Researcher: The target is a CoA-binding protein from the Terrabacteria group, possibly just one domain of it, and the binder is a 73-residue minibinder.

Target sequence: MSVPEELPRSLRLLRDARRIAVVAHSPRLDRPWHAIASYLDDAGYEVSLVNPALDEALGRRCYDRVQELPHAVDLVDVFRLPWETPSVAEEAVAAGAGALWLQLGIVSRRAEAIARAGGLEVVMDRCTMVDHRRLVALGERAPRAP

Starting binder: GNEEDDKEMEKLFNLFLEEELKARGVTPSPEKLEEIRAKGKEIMSYLDVMSPEELKEFAKDFYENHALKILNE

Structure prediction before any mutation:
Amino acid sequence: MSVPEELPRSLRLLRDARRIAVVAHSPRLDRPWHAIASYLDDAGYEVSLVNPALDEALGRRCYDRVQELPHAVDLVDVFRLPWETPSVAEEAVAAGAGALWLQLGIVSRRAEAIARAGGLEVVMDRCTMVDHRRLVALGERAPRAP
Amino acid sequence: GNEEDDKEMEKLFNLFLEEELKARGVTPSPEKLEEIRAKGKEIMSYLDVMSPEELKEFAKDFYENHALKILNE
């Protein structure tokens, strides 16, 4: 069994990422942003949280804006309404992020244009947890506890 | 509580989706309509609770970015 050299872009970004910022606006911990942030943390990514509705989640500080993070991230994983994502794209560019990822159901041509103009890779309408499970199934990235 | 809010949001979304389909002159087959509604429910589970005004705007966005794909299959 061999893994093709040319993985889909979404899988390559997840394979190569180390630092991920999860961006949400909801104070509700029973929503996918929280479950998926927890999943990515358990999978071995360095997960930072951007959520102005909360001071803390998952035992760590929540920041208000992407550019306020203490270090650049490889991937900005966005759980925001489609018309809110252009401003998140601007934040990701200002923060020097490597990629903008709009979660399942979230499509914004304007956010895509902003991010690409700033040199970022863009993924839309995909779930980072689902795609990470595909990487594990392909043998490209084993799950890691901290 | 949260389950009732999610049910109310789904109900309003489906109402606004139906209005959007009518406004565009689209009458999907029953099979396509069920597929479209199921997709909308899946997507809304990833999003925060929306106001009625936000759900109306989301229904327009959903039609353009998701429902059209299903209709054109």
């Amino acid at each position: 069994m061999s893994v093709p050299e040319e993985l889909p872009r979404s899988l390559r970004l997840l394979r190569d990422a180390r630092r991920i910022a999860v961006v949400a606006h909801s104070p509700r911990l029973d929503r996918p942003w929280h479950a998926i942030a927890s999943y990515l943390d358990d999978a071995g990514y360095e997960v930072s949280l951007v959520n102005p509705a909360l001071d803390e989640a998952l035992g760590r500080r929540c920041y208000d804006r992407v550019q306020e993070l203490p270090h650049a991230v490889d991937l900005v994983d966005v759980f925001r309404l489609p018309w809110e994502t252009p401003s998140v794209a601007e934040e990701a560019v200002a923060a020097g992020a490597g990629a903008l990822w709009l979660q399942l159901g979230i499509v914004s041509r304007r956010a895509e244009a902003i991010a690409r103009a700033g040199g970022l890779e863009v993924v839309m309408d995909r779930c980072t947890m689902v795609d990470h499970r595909r990487l594990v199934a392909l043998g490209e990235r084993a799950p890691r506890a901290p | 509580g949260n389950e009732e809010d999610d049910k109310e949001m789904e109900k309003l979304f489906n109402l606004f989706l139906e209005e959007e389909l009518k406004a565009r002159g689209v009458t999907p087959s029953p099979e396509k309509l069920e597929e479209i509604r199921a997709k909308g429910k899946e997507i809304m589970s990833y999003l925060d609770v929306m106001s009625p005004e936000e759900l109306k705007e989301f229904a327009k966005d959903f039609y353009e970015n998701h429902a059209l794909k299903i209709l054109n299959e």

What is the site like?

Modeller: It is mostly loops, taking in the target's stretches from H25 to P32, F79 to W83 and Q103 to V107, plus D125. The structures are computed, and every effect on binding is a judgement drawn from a prediction of the interface, with nothing measured. Each mutant is built on the best design so far, the incumbent, and compared with it.

Researcher: What happens with K39I, M50V and E57Y in the binder?

Modeller: K39 grazes target L104, M50 rests on target L81, and E57 lies against target W83. The mutant is expected to hurt binding, so it is set aside. Y57 still meets W83, but neither I39 nor V50 has a steady partner. Valine may be too short to reach L81, though that change isn't isolated.

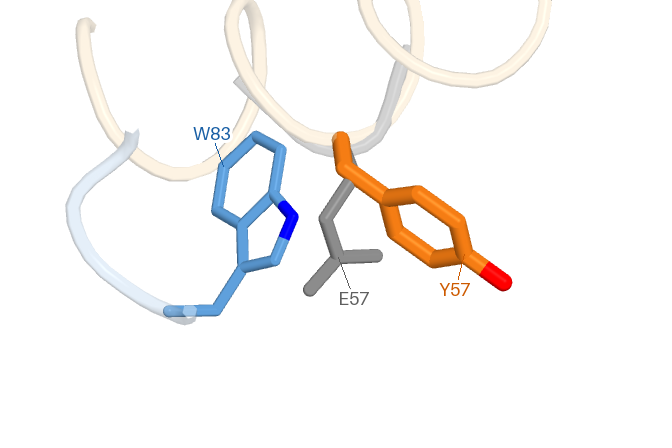
Binder change E57Y beside target W83, with the old side chain gray, the new one orange and the target blue. Each close-up shows one of several predicted models, with close polar atoms joined by dashes; the text goes by what most predictions agree on, which may be fewer bonds.

Researcher: And E57F with H66Y?

Modeller: E57 touches target W83, while H66, also in helix 3, hydrogen-bonds to the backbone of target G105. This pair is expected to hurt. F57 and Y66 preserve those contacts, and Y66 adds a hydrogen bond to target D125. Losses elsewhere may outweigh that: binder N2 stops bonding to target D30, and binder D61 leaves target P82.

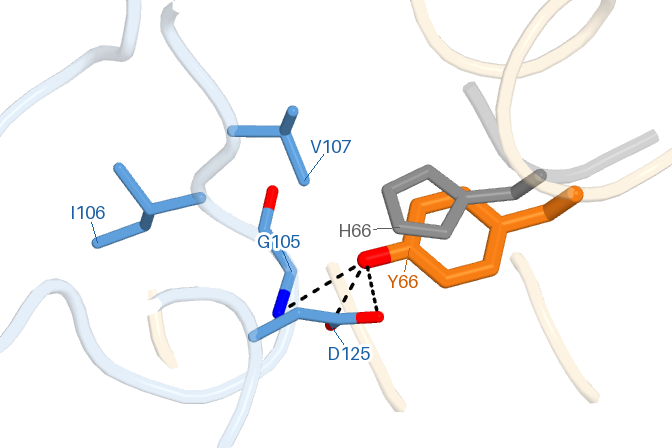
Binder change H66Y with target G105, I106, V107 and D125.

Researcher: How about Y46Q, D48G, E57K and D61H?

Modeller: Y46 nestles among target P32, I36, L104 and C127, and D48 hydrogen-bonds to target S26. E57 and D61 touch target W83 and P82, respectively. Together the changes are expected to hurt. K57 keeps W83 and H61 adds target V107, but Q46 retains only P32 and G48 loses S26. Giving up the ring's nonpolar contacts is one plausible cost.

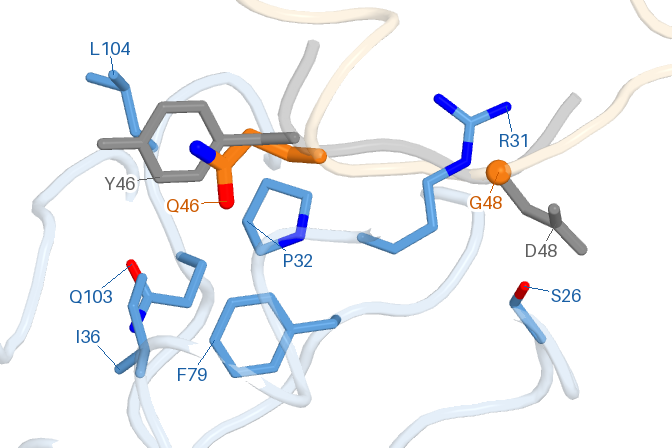
Binder changes Y46Q and D48G near target S26, R31, P32, I36 and L104.

Researcher: What of M44D, S45M, V49E and H66R?

Modeller: M44, S45 and V49 only skim the target around R28, R31 and P32, while H66 bonds to target G105. The combination is expected to hurt. D44 and M45 gain backbone hydrogen bonds to target R31, and E49 and R66 form salt bridges with target R31 and D125, respectively. However, the G105 bond goes, as does binder D6's bridge to R31, so the new pairings may merely displace useful ones.

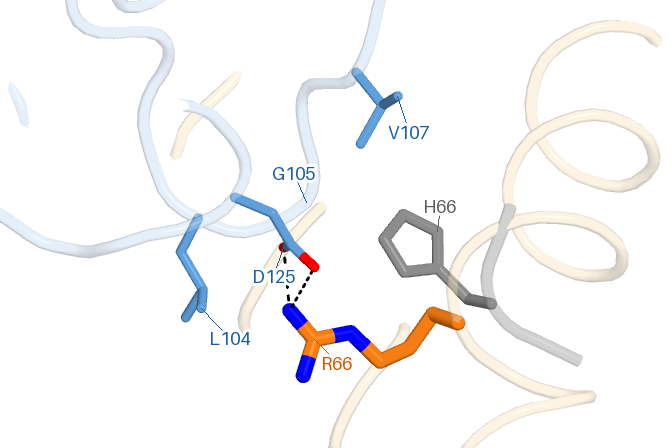
Binder change H66R with target L104, G105, V107 and D125.

Researcher: What do K39M, M44D and E54M do?

Modeller: K39 and M44 brush target L104 and R31, respectively. E54 rests on target L81 and W83, near the like-charged target E84. These changes are expected to hurt badly. The binder can no longer be placed reliably, so there are no contacts to explain why removing an apparent repulsion fares so poorly in this company.

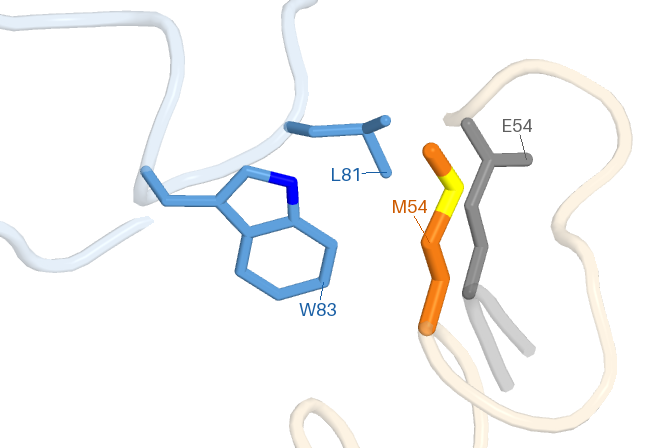
Binder change E54M with target L81 and W83.

Researcher: And N2S, K39M, I43L and Y46L?

Modeller: N2 touches target R28 and D30, K39 grazes target L104, I43 covers target G105, and Y46 occupies the target's patch around P32 and L104. This set is expected to hurt greatly, and the starting design stays. Again the binding position is uncertain. Both unplaced mutants share K39M, but their other changes prevent blaming it.

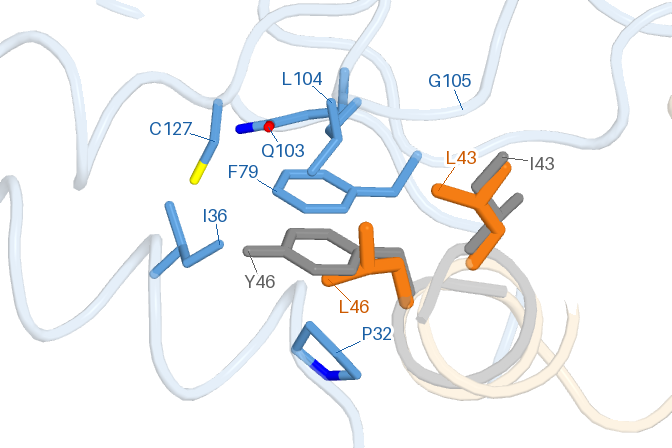
Binder changes Y46L and I43L near target P32, I36, L104, G105 and C127.

Researcher: How does Y46H with D61Y fare?

Modeller: Y46 sits in that nonpolar patch, and D61 touches target P82. The pair is expected to help, and this mutant becomes the incumbent. H46 keeps only target L104, while Y61 stays on P82 and hydrogen-bonds to the backbone of target G105 and V107. Tyrosine's ring and hydroxyl probably let it span these separate stretches of the target, though neither change is tested alone.

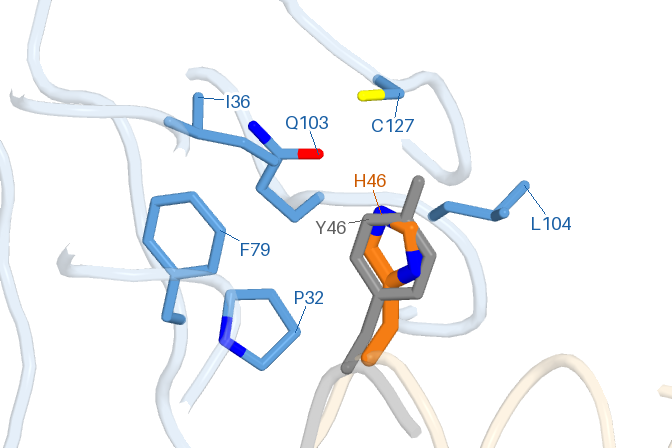
Binder change Y46H among target P32, I36, F79, Q103, L104 and C127.

Researcher: What about G1A and E57Y?

Modeller: G1 has only a glancing contact with target R28, and E57 lies against target W83. The changes are expected to hurt. A1 finds no lasting partner, and Y57 simply keeps W83. The cost may be indirect, since binder D5 loses its salt bridge to R28 and binder E54 leaves target L81.

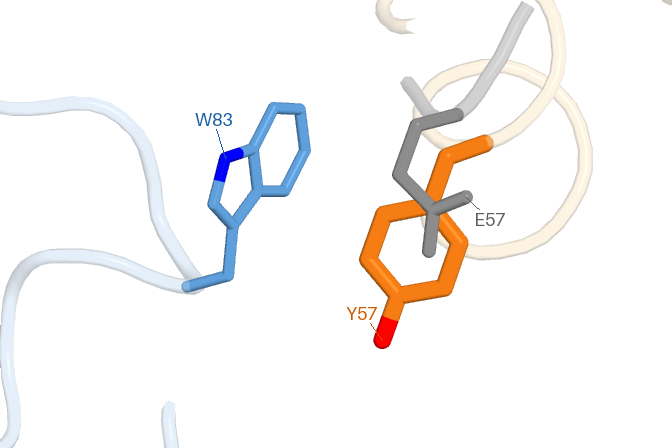
Binder change E57Y next to target W83.

Researcher: Take N2M, H46S and Y61H.

Modeller: N2 now just skims target R28 and D30, H46 touches target L104, and Y61 links target P82, G105 and V107. This mutant is expected to hurt. M2 reaches target R31 and P32, but little S46 hardly meets the target. H61 keeps the G105 hydrogen bond and touches V107 without bonding to it. Shorter reach at 46 or 61 could be responsible.

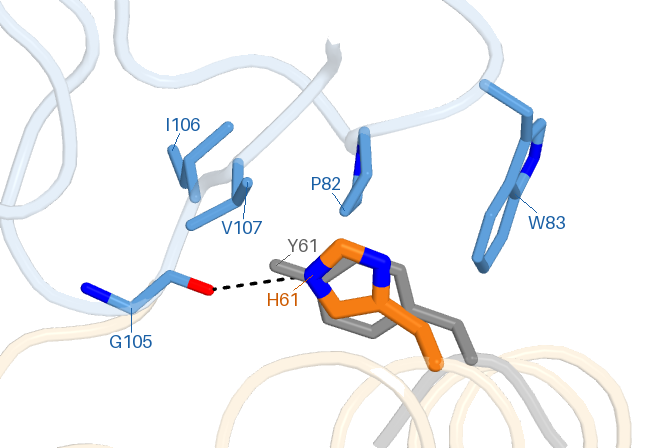
Binder change Y61H with target P82, W83, G105, I106 and V107.

Researcher: And N2E, D5W, D6V and H46V?

Modeller: N2 lies loosely by target R28 and D30, D5 and D6 form salt bridges with target R28 and R31, and H46 meets target L104. Together these are expected to hurt severely. V46 keeps L104, but W5 and V6 cannot form salt bridges. E2 pairs with R28 while sitting near the like-charged D30. Poorer charge matching along helix 1 seems a likely cause.

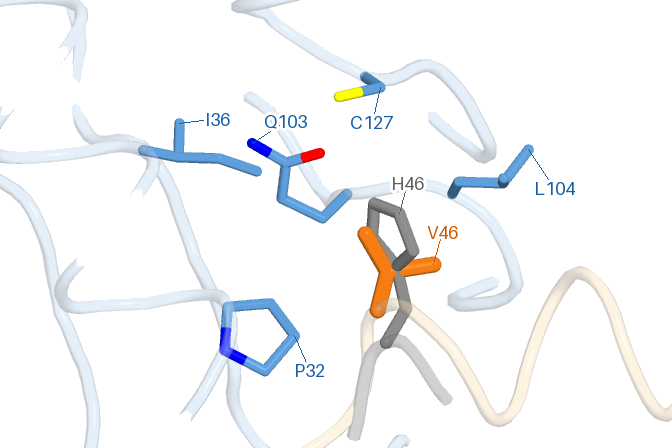
Binder change H46V among target P32, I36, Q103, L104 and C127.

Researcher: What comes of N2Y, E42Y, L47F and E57K?

Modeller: N2 brushes target R28 and D30, E42 touches target L104, and E57 touches target W83. L47 contacts target I106 and makes a backbone hydrogen bond to target R31. The set is expected to help, so all four changes carry forward. Y2 settles against R28, Y42 and K57 keep their partners, and F47 adds target R80 and L81. The larger ring may fill that space better, although the credit can't be divided.

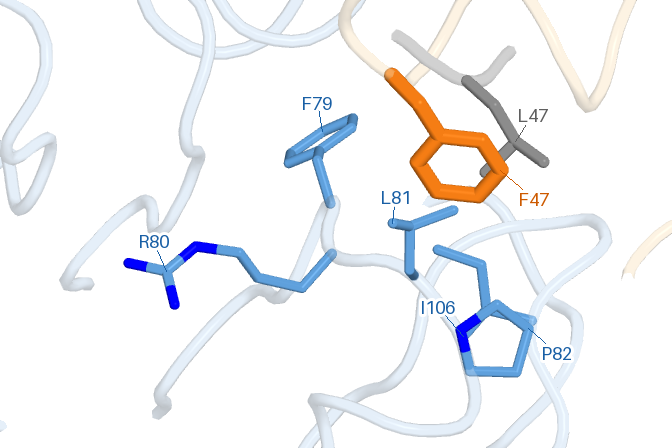
Binder change L47F with target F79, R80, L81, P82 and I106.

Researcher: What if Y2N and Y61D restore those starting residues?

Modeller: Y2 leans on target R28, while Y61 touches target P82 and bonds to target G105 and V107. Reverting them is expected to hurt a great deal. N2 still contacts R28 and D61 still contacts P82, but the bonds to the target's backbone vanish. That points to position 61 as the likelier cause.

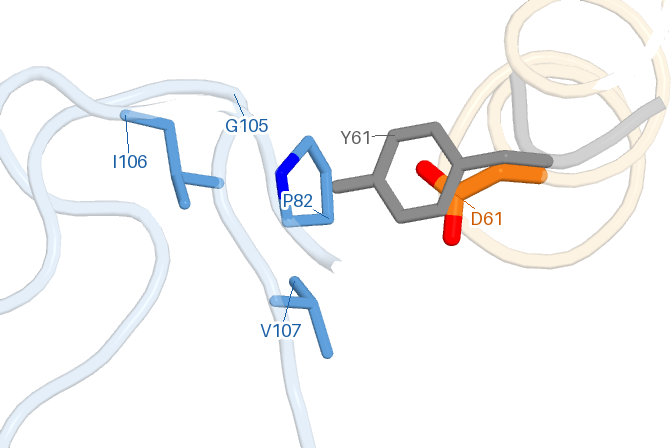
Binder change Y61D with target P82, G105, I106 and V107.

Researcher: How about M50L with F58I?

Modeller: M50 rests on target L81, and F58 on target W83. Predicted binding is about unchanged, so the incumbent stays. L50 keeps L81, and I58 touches both W83 and target P82. These nonpolar replacements seem to do much the same jobs.

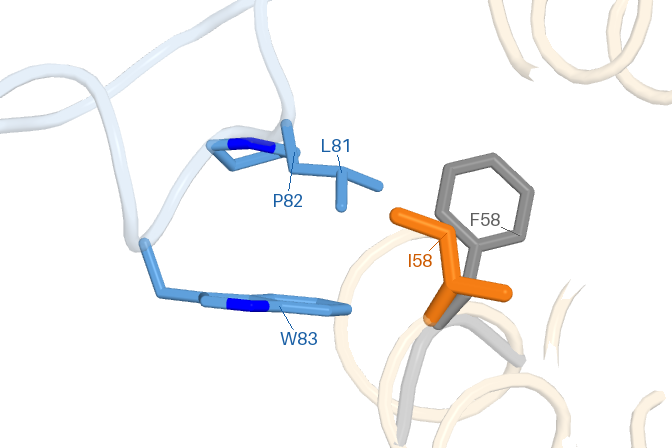
Binder change F58I beside target L81, P82 and W83.

Researcher: And Y2P with F58W?

Modeller: Y2 lies against target R28, and F58 against target W83. This pair is expected to hurt sharply. Binder P2 scarcely reaches R28, and W58 trades W83 for target P82. Tryptophan may be too bulky for a place that accepts phenylalanine or isoleucine, but the proline could also contribute.

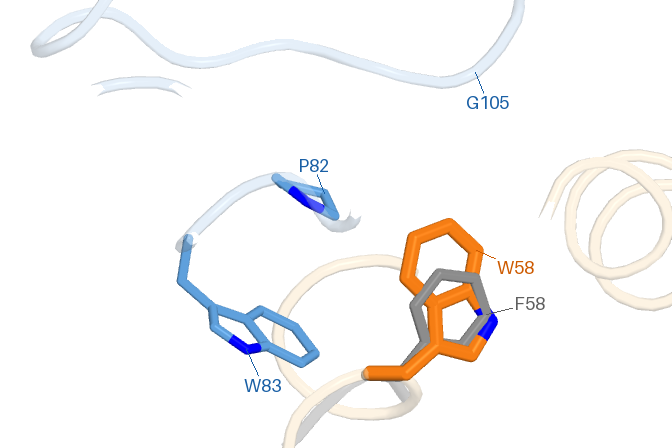
Binder change F58W beside target P82, W83 and G105.

Researcher: What do F47Y and Y61Q do?

Modeller: F47 contacts target R31, R80, L81 and I106, and Y61 spans target P82, G105 and V107. The mutant is expected to hurt considerably. Y47 leaves R80, reaches P82 and bonds to the G105 backbone, while Q61 keeps only P82. Binder H46 also loses a hydrogen bond to the backbone of target L104. The new hydroxyl apparently cannot make up for those losses.

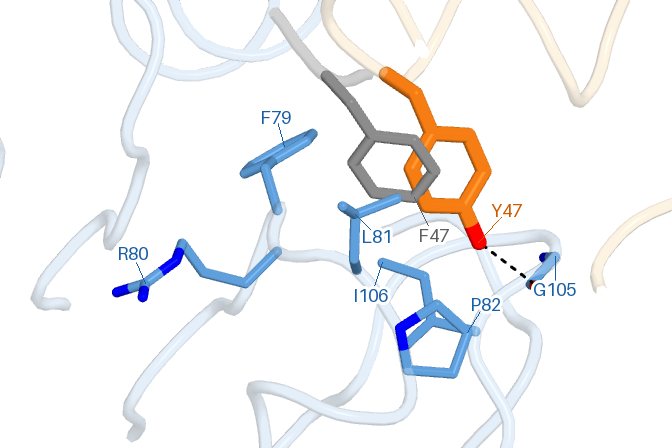
Binder change F47Y with target R80, L81, P82, G105 and I106.

Researcher: Consider M9L, Y42F, I43R and Y61F.

Modeller: M9 grazes target R31, Y42 touches target L104, I43 covers target G105, and Y61 bonds to target G105 and V107. These are expected to hurt heavily. L9 has no stable contact, F42 keeps L104, and R43 adds a salt bridge to target D125. F61 touches target P82 and V107 but lacks the hydrogen bonds. That suggests the hydroxyl matters, though the accompanying changes leave room for doubt.

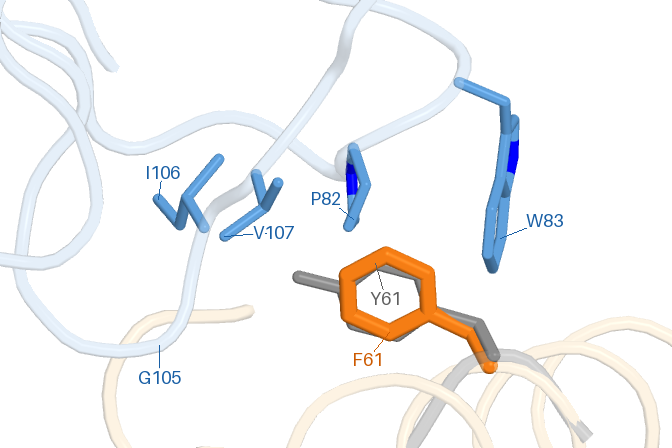
Binder change Y61F with target P82, W83, G105, I106 and V107.

Researcher: What about I43A, S45R, F47Y and K69G?

Modeller: I43 covers target G105, S45 meets target R31 and P32, F47 sits by target R80, L81 and I106, and K69 pairs with target D125. The set is expected neither to help nor to hurt appreciably, and isn't kept. A43 nearly loses G105, R45 preserves its contacts, and Y47 bonds to the R80 backbone. G69 gives up D125, but binder K39 takes over that bridge, so gains and losses may cancel.

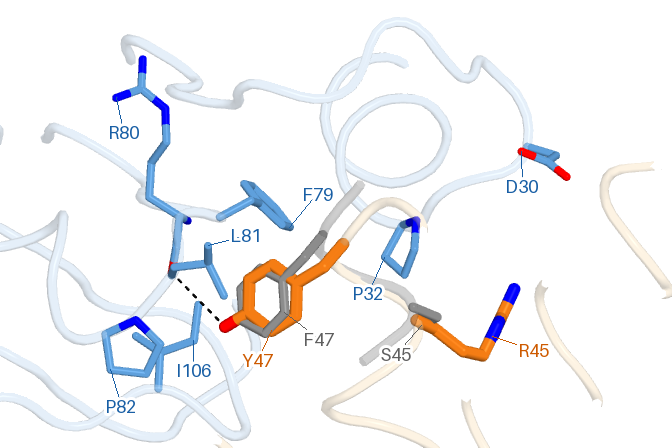
Binder changes F47Y and S45R near target P32, R80, L81 and I106.

Researcher: And G1S, I36M and M50L?

Modeller: Binder G1 and I36 have no consistent target contact, while M50 rests on target L81. The changes are expected to help, and all are kept. S1 and M36 still lack steady partners, L50 stays on L81, and binder F47 loses target I106. The contacts don't explain the gain.

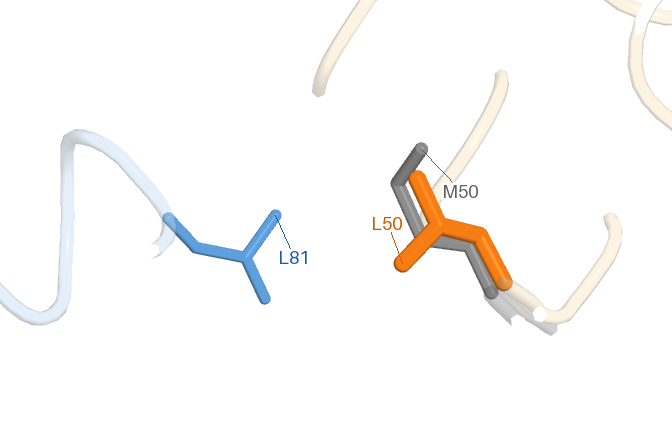
Binder change M50L beside target L81.

Researcher: Which design comes out best overall?

Modeller: That mutant, which is predicted to bind far better than the start, with a confidently modelled interface. It carries G1S, N2Y, I36M, E42Y, Y46H, L47F, M50L, E57K and D61Y.

Final binder: SYEEDDKEMEKLFNLFLEEELKARGVTPSPEKLEEMRAKGKYIMSHFDVLSPEELKKFAKYFYENHALKILNE

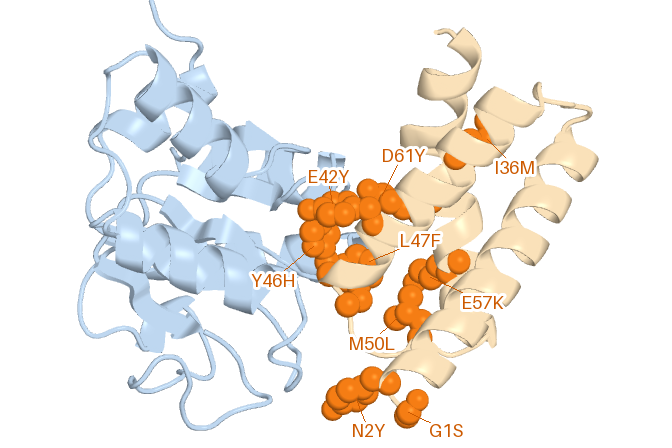
The final complex, with the target pale blue, the binder pale orange and side chains that differ from the start as orange spheres.

Researcher: So what does this target want from a binder?

Modeller: The predictions most consistently favor tyrosine at binder position 61, resting on target P82 and hydrogen-bonding to the backbone of target G105 and V107. They also favor an aromatic ring at 47 against target R80 and L81, leucine or methionine at 50 on L81, and phenylalanine or isoleucine at 58 against target W83.

Around that core, binder Y42, I43, H46 and H66 line the target's L104 to I106 loop, with the histidines bonding to its backbone. At the edges, the favored design sets binder Y2 against target R28, acidic binder D6 against target R28 and R31, and basic binder K69 against target D125.

Because changes always come in groups, the warnings are inferences. The predictions argue against replacing Y61, stripping the acids at 5 and 6, putting tryptophan at 58 or an aromatic at 57, or exchanging the ring at 46 for a non-aromatic side chain. They favor preserving the hydrogen bonds to the target's backbone over trading them for extra salt bridges.